Minibinder variants against a Chitinophaga DUF3592 domain-containing protein

Target sequence: MNNQTANILHRINRSLPYLFFGALICMGIGYWIMQYRLKQHYVLTVGTVLEYNINSRGPGGTVKYAYKVKGKLYYSSNPYPEIHRSGKDSIVGKQFPVAYDTADVDNSRILITTKRFKEFSIPFPDSLLWIEDYETDW

Starting binder sequence: SSDHIHNAPLRFLYENIEALKNTYEAILKYTQDEIKKYEAMIADLEKKGKSPKDKQQLKNDQETLAELRKLAARLQASIAITEFLMKEIKAMA

A model of the two together, with the target as the first chain:
Amino acid sequence: MNNQTANILHRINRSLPYLFFGALICMGIGYWIMQYRLKQHYVLTVGTVLEYNINSRGPGGTVKYAYKVKGKLYYSSNPYPEIHRSGKDSIVGKQFPVAYDTADVDNSRILITTKRFKEFSIPFPDSLLWIEDYETDW
Amino acid sequence: SSDHIHNAPLRFLYENIEALKNTYEAILKYTQDEIKKYEAMIADLEKKGKSPKDKQQLKNDQETLAELRKLAARLQASIAITEFLMKEIKAMA
Repeated sequence: MNNQTANILHRINRSLPYLFFGALICMGIGYWIMQYRLKQHYVLTVGTVLEYNINSRGPGGTVKYAYKVKGKLYYSSNPYPEIHRSGKDSIVGKQFPVAYDTADVDNSRILITTKRFKEFSIPFPDSLLWIEDYETDW
Repeated sequence: SSDHIHNAPLRFLYENIEALKNTYEAILKYTQDEIKKYEAMIADLEKKGKSPKDKQQLKNDQETLAELRKLAARLQASIAITEFLMKEIKAMA
């Protein structure tokens, strides 16, 4: 019994740093892959901004939105540090393009600012030029 | 809990940190059960064990208990870190 417990303790103690840092590394790679796949394999749909929740610790806020794919309703959120808080009432209820990953429809990005359209290499629509009044250099 | 995280990459991070936390909690449960077992064995040896062999076993069991307590403290700290990370991801969502 004591030898068995000592062996288990040794194995646990040796494994804990690998468990922690290995998990962080794998999660970082997975996060990056999700972002990369979206930019490589997206389809555009129309999304509606439901909320703009102002950040308590940092600039801008988080945009919550809904979009439809093949008749099914999806919800998502994206951080938008570059939308000044004064833009909240101007963007809520409005429609913008949503790019979604065809292999994982929950993985999506709403395109509101010139920065985000540029990230997808999509020309910024003239109808959205009023967004520049609220866009910061973030 | 992750039901309110609609950003898919952030939800992925939250769910995997939660799985890591659950793993630490399972190991902590095992460790706490072993601590209780060693506390009982040590108490019995302190009442009954007077031979040199019994005194060596008591010392060995006390050293194992000390190592178990160190491990439990490490696991509790790791759980606190995972809980902090989960809270931060929710704040960003």

All structures and binding effects described here were computed predictions, and none was measured.

Variant 1. I27->N altered a residue in the binder's first helix that rested against target I12. It ranked far lower than the starting design, which remained the incumbent. The binder could no longer be placed reliably on the target, probably because a polar amide was a poor partner for that hydrophobic side chain.

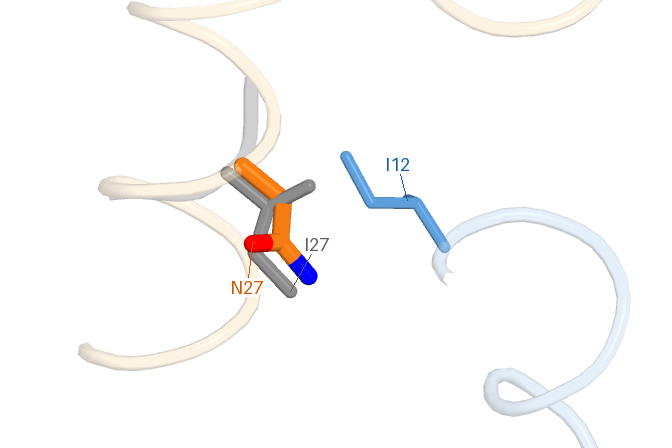
Binder I27->N beside target I12, with the old side chain gray, the new one orange and the target blue. In every panel, a dashed line is a polar contact in that particular model; some don't hold up in repeat predictions, and the text doesn't count them.

Variant 2. P9->L replaced a proline near the start of the first helix, nestled against target Y31 and M34. The predicted effect was strongly negative. No dependable binding mode emerged, suggesting that leucine's hydrophobicity could not substitute for the compact ring or its restraint on the backbone.

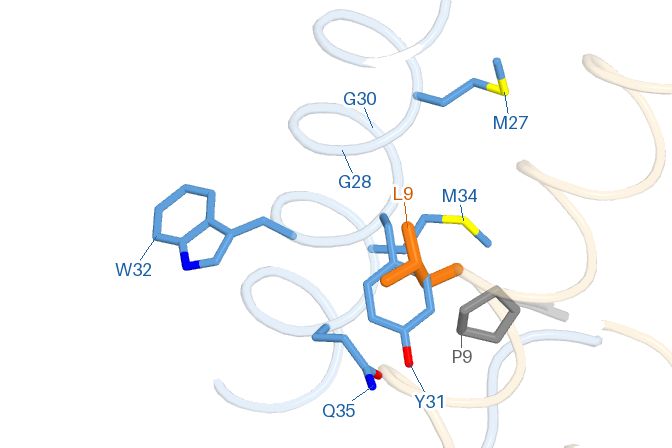
P9->L laid onto the incumbent's pose, near target residues including Y31, M34 and Q35.

Variant 3. L10->F + A93->R changed a first-helix leucine that grazed target Y31 and the terminal alanine, which grazed target T62 and S77. The pair was predicted to be highly deleterious. The complex became uncertain, and such faint original contacts did not explain why or which edit was responsible.

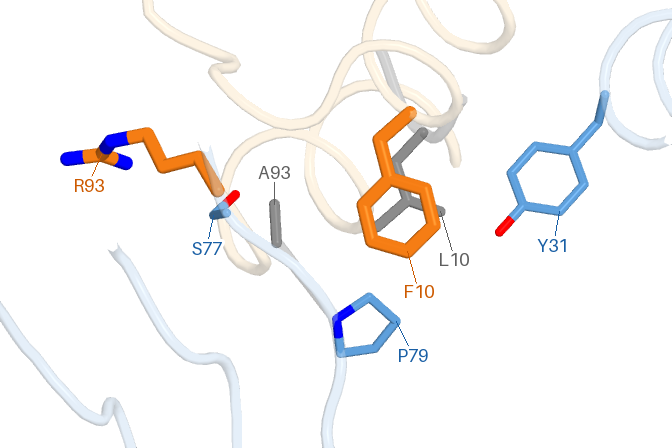
L10->F + A93->R with target Y31, S77 and P79.

Variant 4. P9->V put a smaller, branched side chain in place of the proline touching target Y31 and M34. It ranked far below the incumbent. The binder had no reliable placement. Since valine is close to proline in size, the ring's shape or rigidity seemed to matter more than bulk.

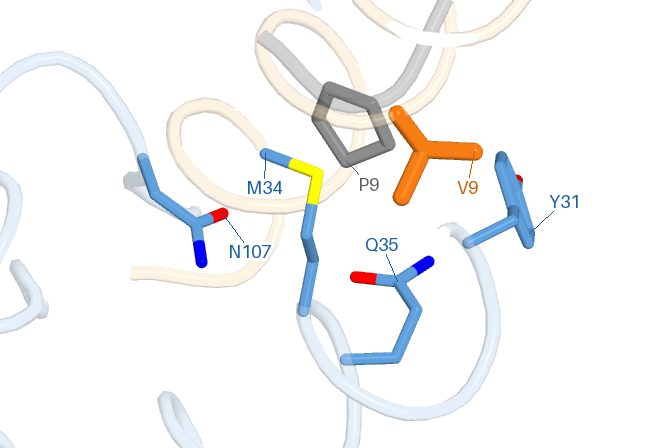
P9->V overlaid on the incumbent's pose, with target Y31, M34, Q35 and N107.

Variant 5. F12->E + L13->F changed neighbors in the first helix: F12 lay against target M27, G30 and M34, and L13 against target M27 and Y31. A large negative effect was predicted. No trustworthy complex formed. Placing a charge on this nonpolar surface was a likely cause, although the larger ring at position 13 could also have interfered.

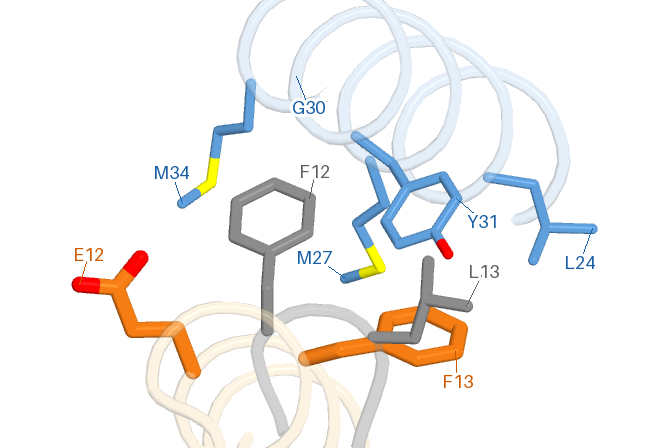
F12->E + L13->F facing target L24, M27, G30, Y31 and M34.

Variant 6. N7->M altered the binder's N-terminal loop, where asparagine touched target S77 and hydrogen-bonded to its backbone. The variant ranked much lower. Its position on the target was unresolved, perhaps because a long nonpolar side chain suited this polar strand poorly.

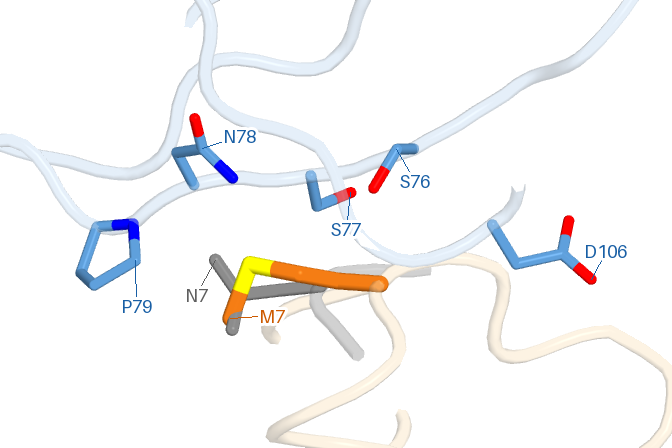
N7->M near target S76, S77, N78, P79 and D106.

Variant 7. I17->V + L68->I made a conservative edit in each helix, at residues touching target M27 and L9, respectively. It ranked higher and became the incumbent. Both new side chains kept the same partners. A subtle change in hydrophobic fit was possible, but the contacts neither explained the gain nor singled out an edit.

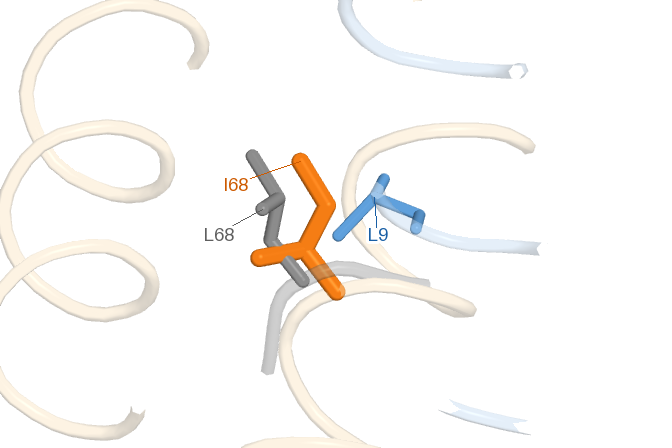
L68->I next to target L9.

Variant 8. A8->L enlarged the first residue of the first helix, which sat against target D106 and N107. It was predicted to be strongly deleterious. No convincing pose remained, plausibly because leucine was too bulky and greasy for a close approach to this polar loop.

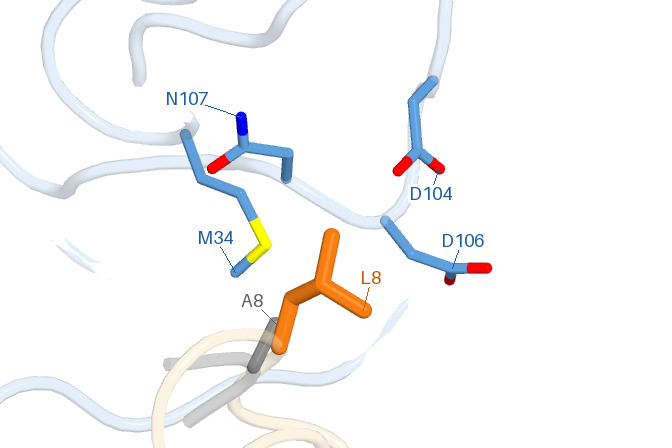
A8->L with target M34, D104, D106 and N107.

Variant 9. N7->S + E88->A replaced the asparagine hydrogen-bonded to target S77 and a second-helix glutamate salt-bridged to target R57. The pair was predicted to be about neutral and was not kept. Binder S7 only brushed the target, A88 had no lasting partner, and H6 lost its hold on target S76. New backbone hydrogen bonds from binder A8 to target D106 and from binder M92 to target S77 may have compensated.

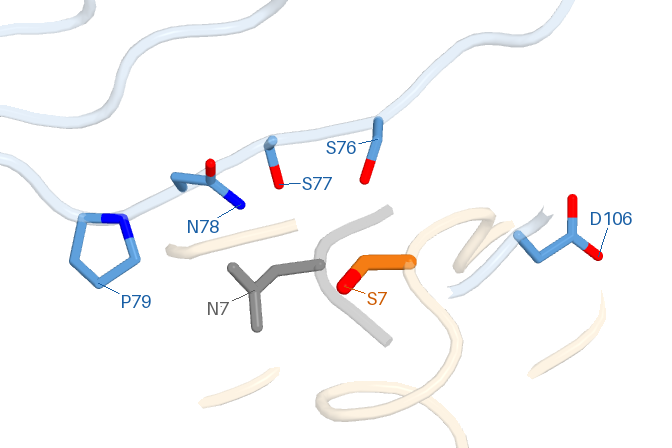
N7->S alongside target S76, S77, N78, P79 and D106.

Variant 10. F12->D + L71->W changed the ring covering target M27, G30 and M34 and a second-helix leucine touching target I12. It ranked far lower. The binding arrangement was uncertain. As in variant 5, an acid facing nonpolar residues was a plausible cause, but tryptophan might also have crowded the interface.

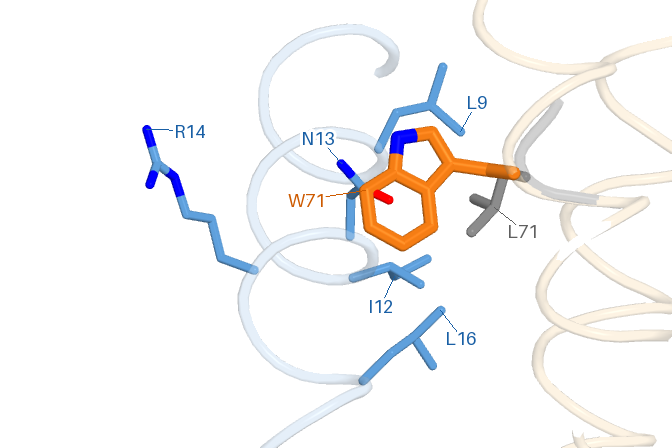
L71->W superimposed on the incumbent's pose, with target L9, I12, N13, R14 and L16.

Variant 11. R11->V + Q57->M replaced a first-helix arginine salt-bridged to target D106 and a second-helix glutamine that skimmed target M1. The predicted effect was large and negative. The binder lacked a credible placement. Losing the charge pair seemed the likelier reason, though the edits were not tried separately.

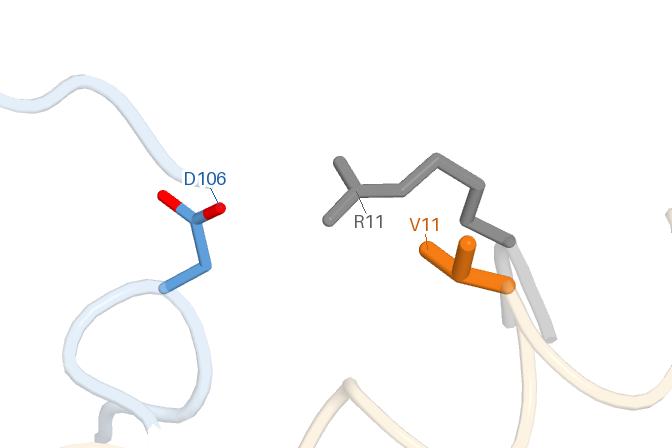
R11->V laid onto the incumbent's pose, opposite target D106.

Variant 12. N7->T + L71->G changed the loop residue hydrogen-bonded to target S77 and the leucine against target I12. This combination ranked far beneath the incumbent. No reliable interface was obtained. Glycine removes a hydrophobic side chain and tends to loosen helices, while branched threonine may have fitted the loop poorly, so either could have contributed.

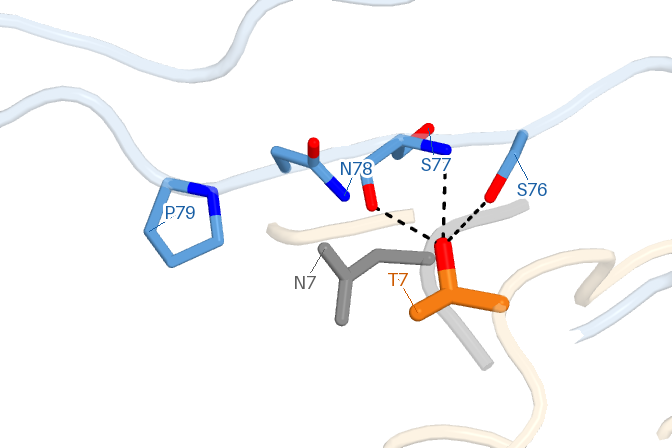
N7->T beside target S76, S77, N78 and P79.

Variant 13. P9->N + K37->W replaced the proline against target Y31 and M34 and a first-helix lysine in slight contact with target N2 and T5. It was predicted to be severely deleterious. The complex was again poorly defined, consistent with the earlier proline replacements, although a cost from tryptophan could not be excluded.

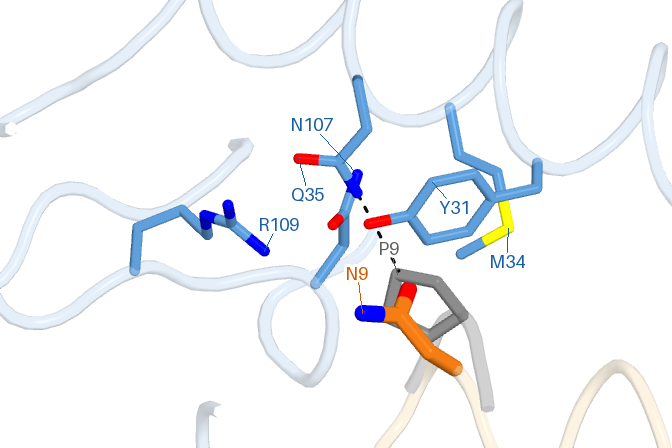
P9->N among target Y31, M34, Q35, N107 and R109.

Variant 14. S78->F altered a second-helix serine that had no consistent contact with the target. The predicted effect was positive, and the variant became the incumbent. The new ring reached target L16, P17, F20 and F21, probably covering a hydrophobic patch that serine had left open. Elsewhere, binder L20 gained contact with target F20 and M27, and binder N60 formed a backbone hydrogen bond to target N3. Binder V17 lost target M27, while binder L20 and Y24 lost target L19.

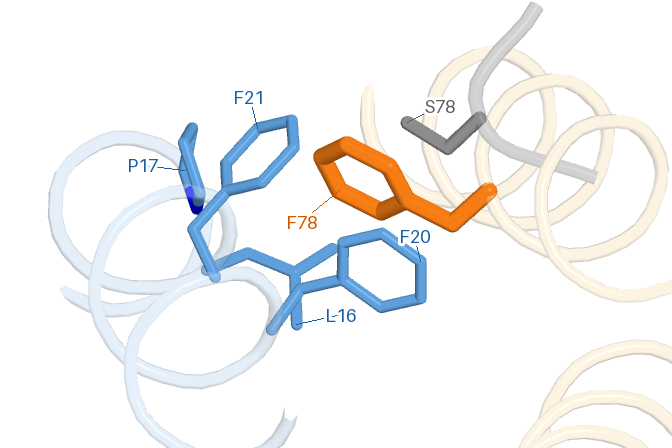
S78->F with target L16, P17, F20 and F21.

Variant 15. A8->S + I68->L added a hydroxyl to the alanine against target D106 and N107 and restored the original residue beside target L9. It ranked higher, and both edits were carried forward. Binder S8 hydrogen-bonded to target D104 and the backbone of N107, and made a backbone-to-backbone bond with target D106. Binder L68 still touched target L9, while binder N7 took over from H6 in bonding to target S76. A small hydrogen-bonding residue plausibly suited the target's polar loop, though its share of the gain was not isolated.

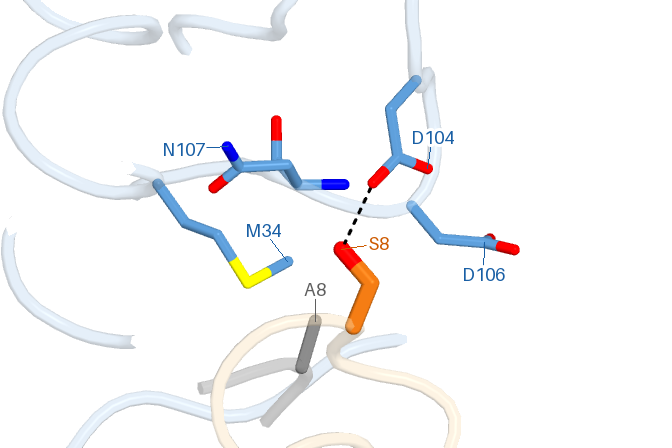
A8->S near target M34, D104, D106 and N107.

Variant 16. S8->A + F78->N changed the serine bonded to target D104, D106 and N107 and the ring against target L16, P17, F20 and F21. The pair ranked far lower. Binder A8 still touched the loop but lacked the hydrogen bonds, and binder N78 reached only target F20. Both losses probably mattered, in unknown proportions.

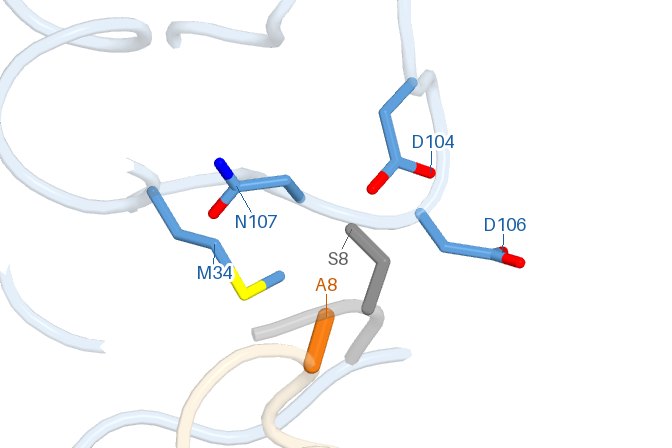
S8->A beside target M34, D104, D106 and N107.

Variant 17. E34->Q + K47->A removed two first-helix charges. Neither residue had a persistent target contact in the incumbent, although E34 had hydrogen-bonded to target T5 in the starting design. The ranking was essentially unchanged, and the incumbent stayed. The replacements also made no lasting contact, which probably explained the tolerance.

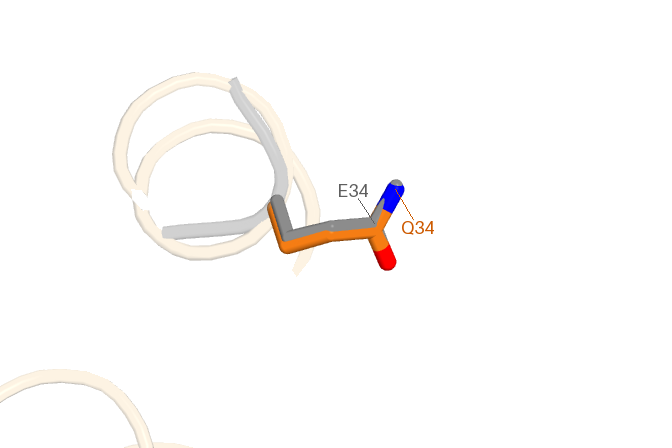
E34->Q, with no target residue near enough to be drawn.

Variant 18. P9->I replaced the proline, which by then touched target N107 as well as Y31 and M34. It was predicted to be deleterious and was not kept. Isoleucine retained those partners and added target Q35, but binder R11 lost its salt bridge to target D106, and binder L13 and L85 lost target M27 and L24, respectively. Despite some gains elsewhere, these losses suggested that proline helped position the surrounding interface.

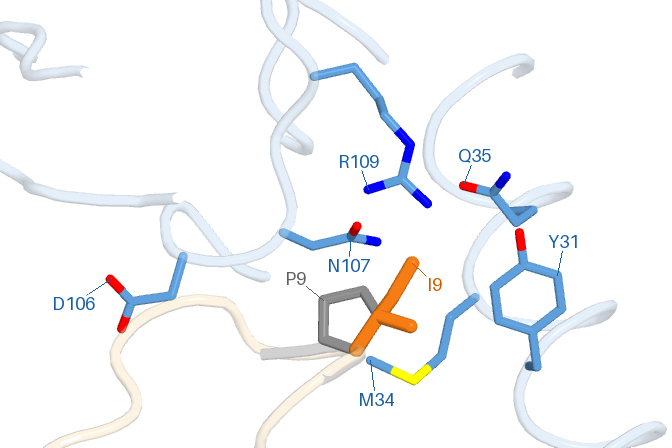
P9->I with target Y31, M34, Q35, D106, N107 and R109.

The best design overall was variant 15, which differed from the start by A8->S + I17->V + S78->F. It ranked far higher than the starting design, and its interface was predicted with confidence.

Final binder sequence: SSDHIHNSPLRFLYENVEALKNTYEAILKYTQDEIKKYEAMIADLEKKGKSPKDKQQLKNDQETLAELRKLAARLQAFIAITEFLMKEIKAMA

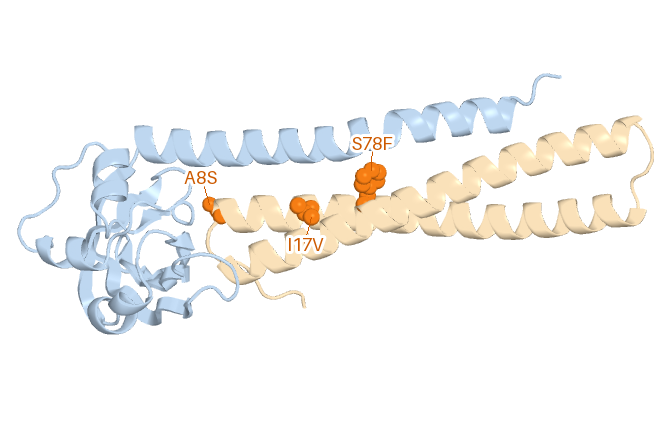
The whole final complex, with the target pale blue, the binder pale orange and the side chains that differ from the start as orange spheres.

The predictions favored a binder that covered the target's hydrophobic helical surface and met its polar loop with hydrogen bonds and a complementary charge. The clearest single gain came from an aromatic ring at binder position 78, against target L16, P17, F20 and F21. Nonpolar binder residues F12, L13, L20, L68, L75, I81 and L85 extended that coverage, though several were never edited. At the target's D104, D106 and N107, the favored arrangement was a small hydroxyl-bearing residue at binder position 8 and a positive charge at 11, both inferred from paired edits. Proline was preferred at binder position 9 over every replacement tried, and a short polar side chain appeared to suit position 7.

The predictions disfavored large nonpolar residues at binder positions 7 and 8, and asparagine at 27, although that position lay outside the final modelled contacts. With less certainty, because the edits came in pairs, they also argued against acids at 12, removing the arginine at 11, glycine or tryptophan at 71, and asparagine at 78. The binder's charges at 34, 47 and 88 appeared dispensable in the combinations tried.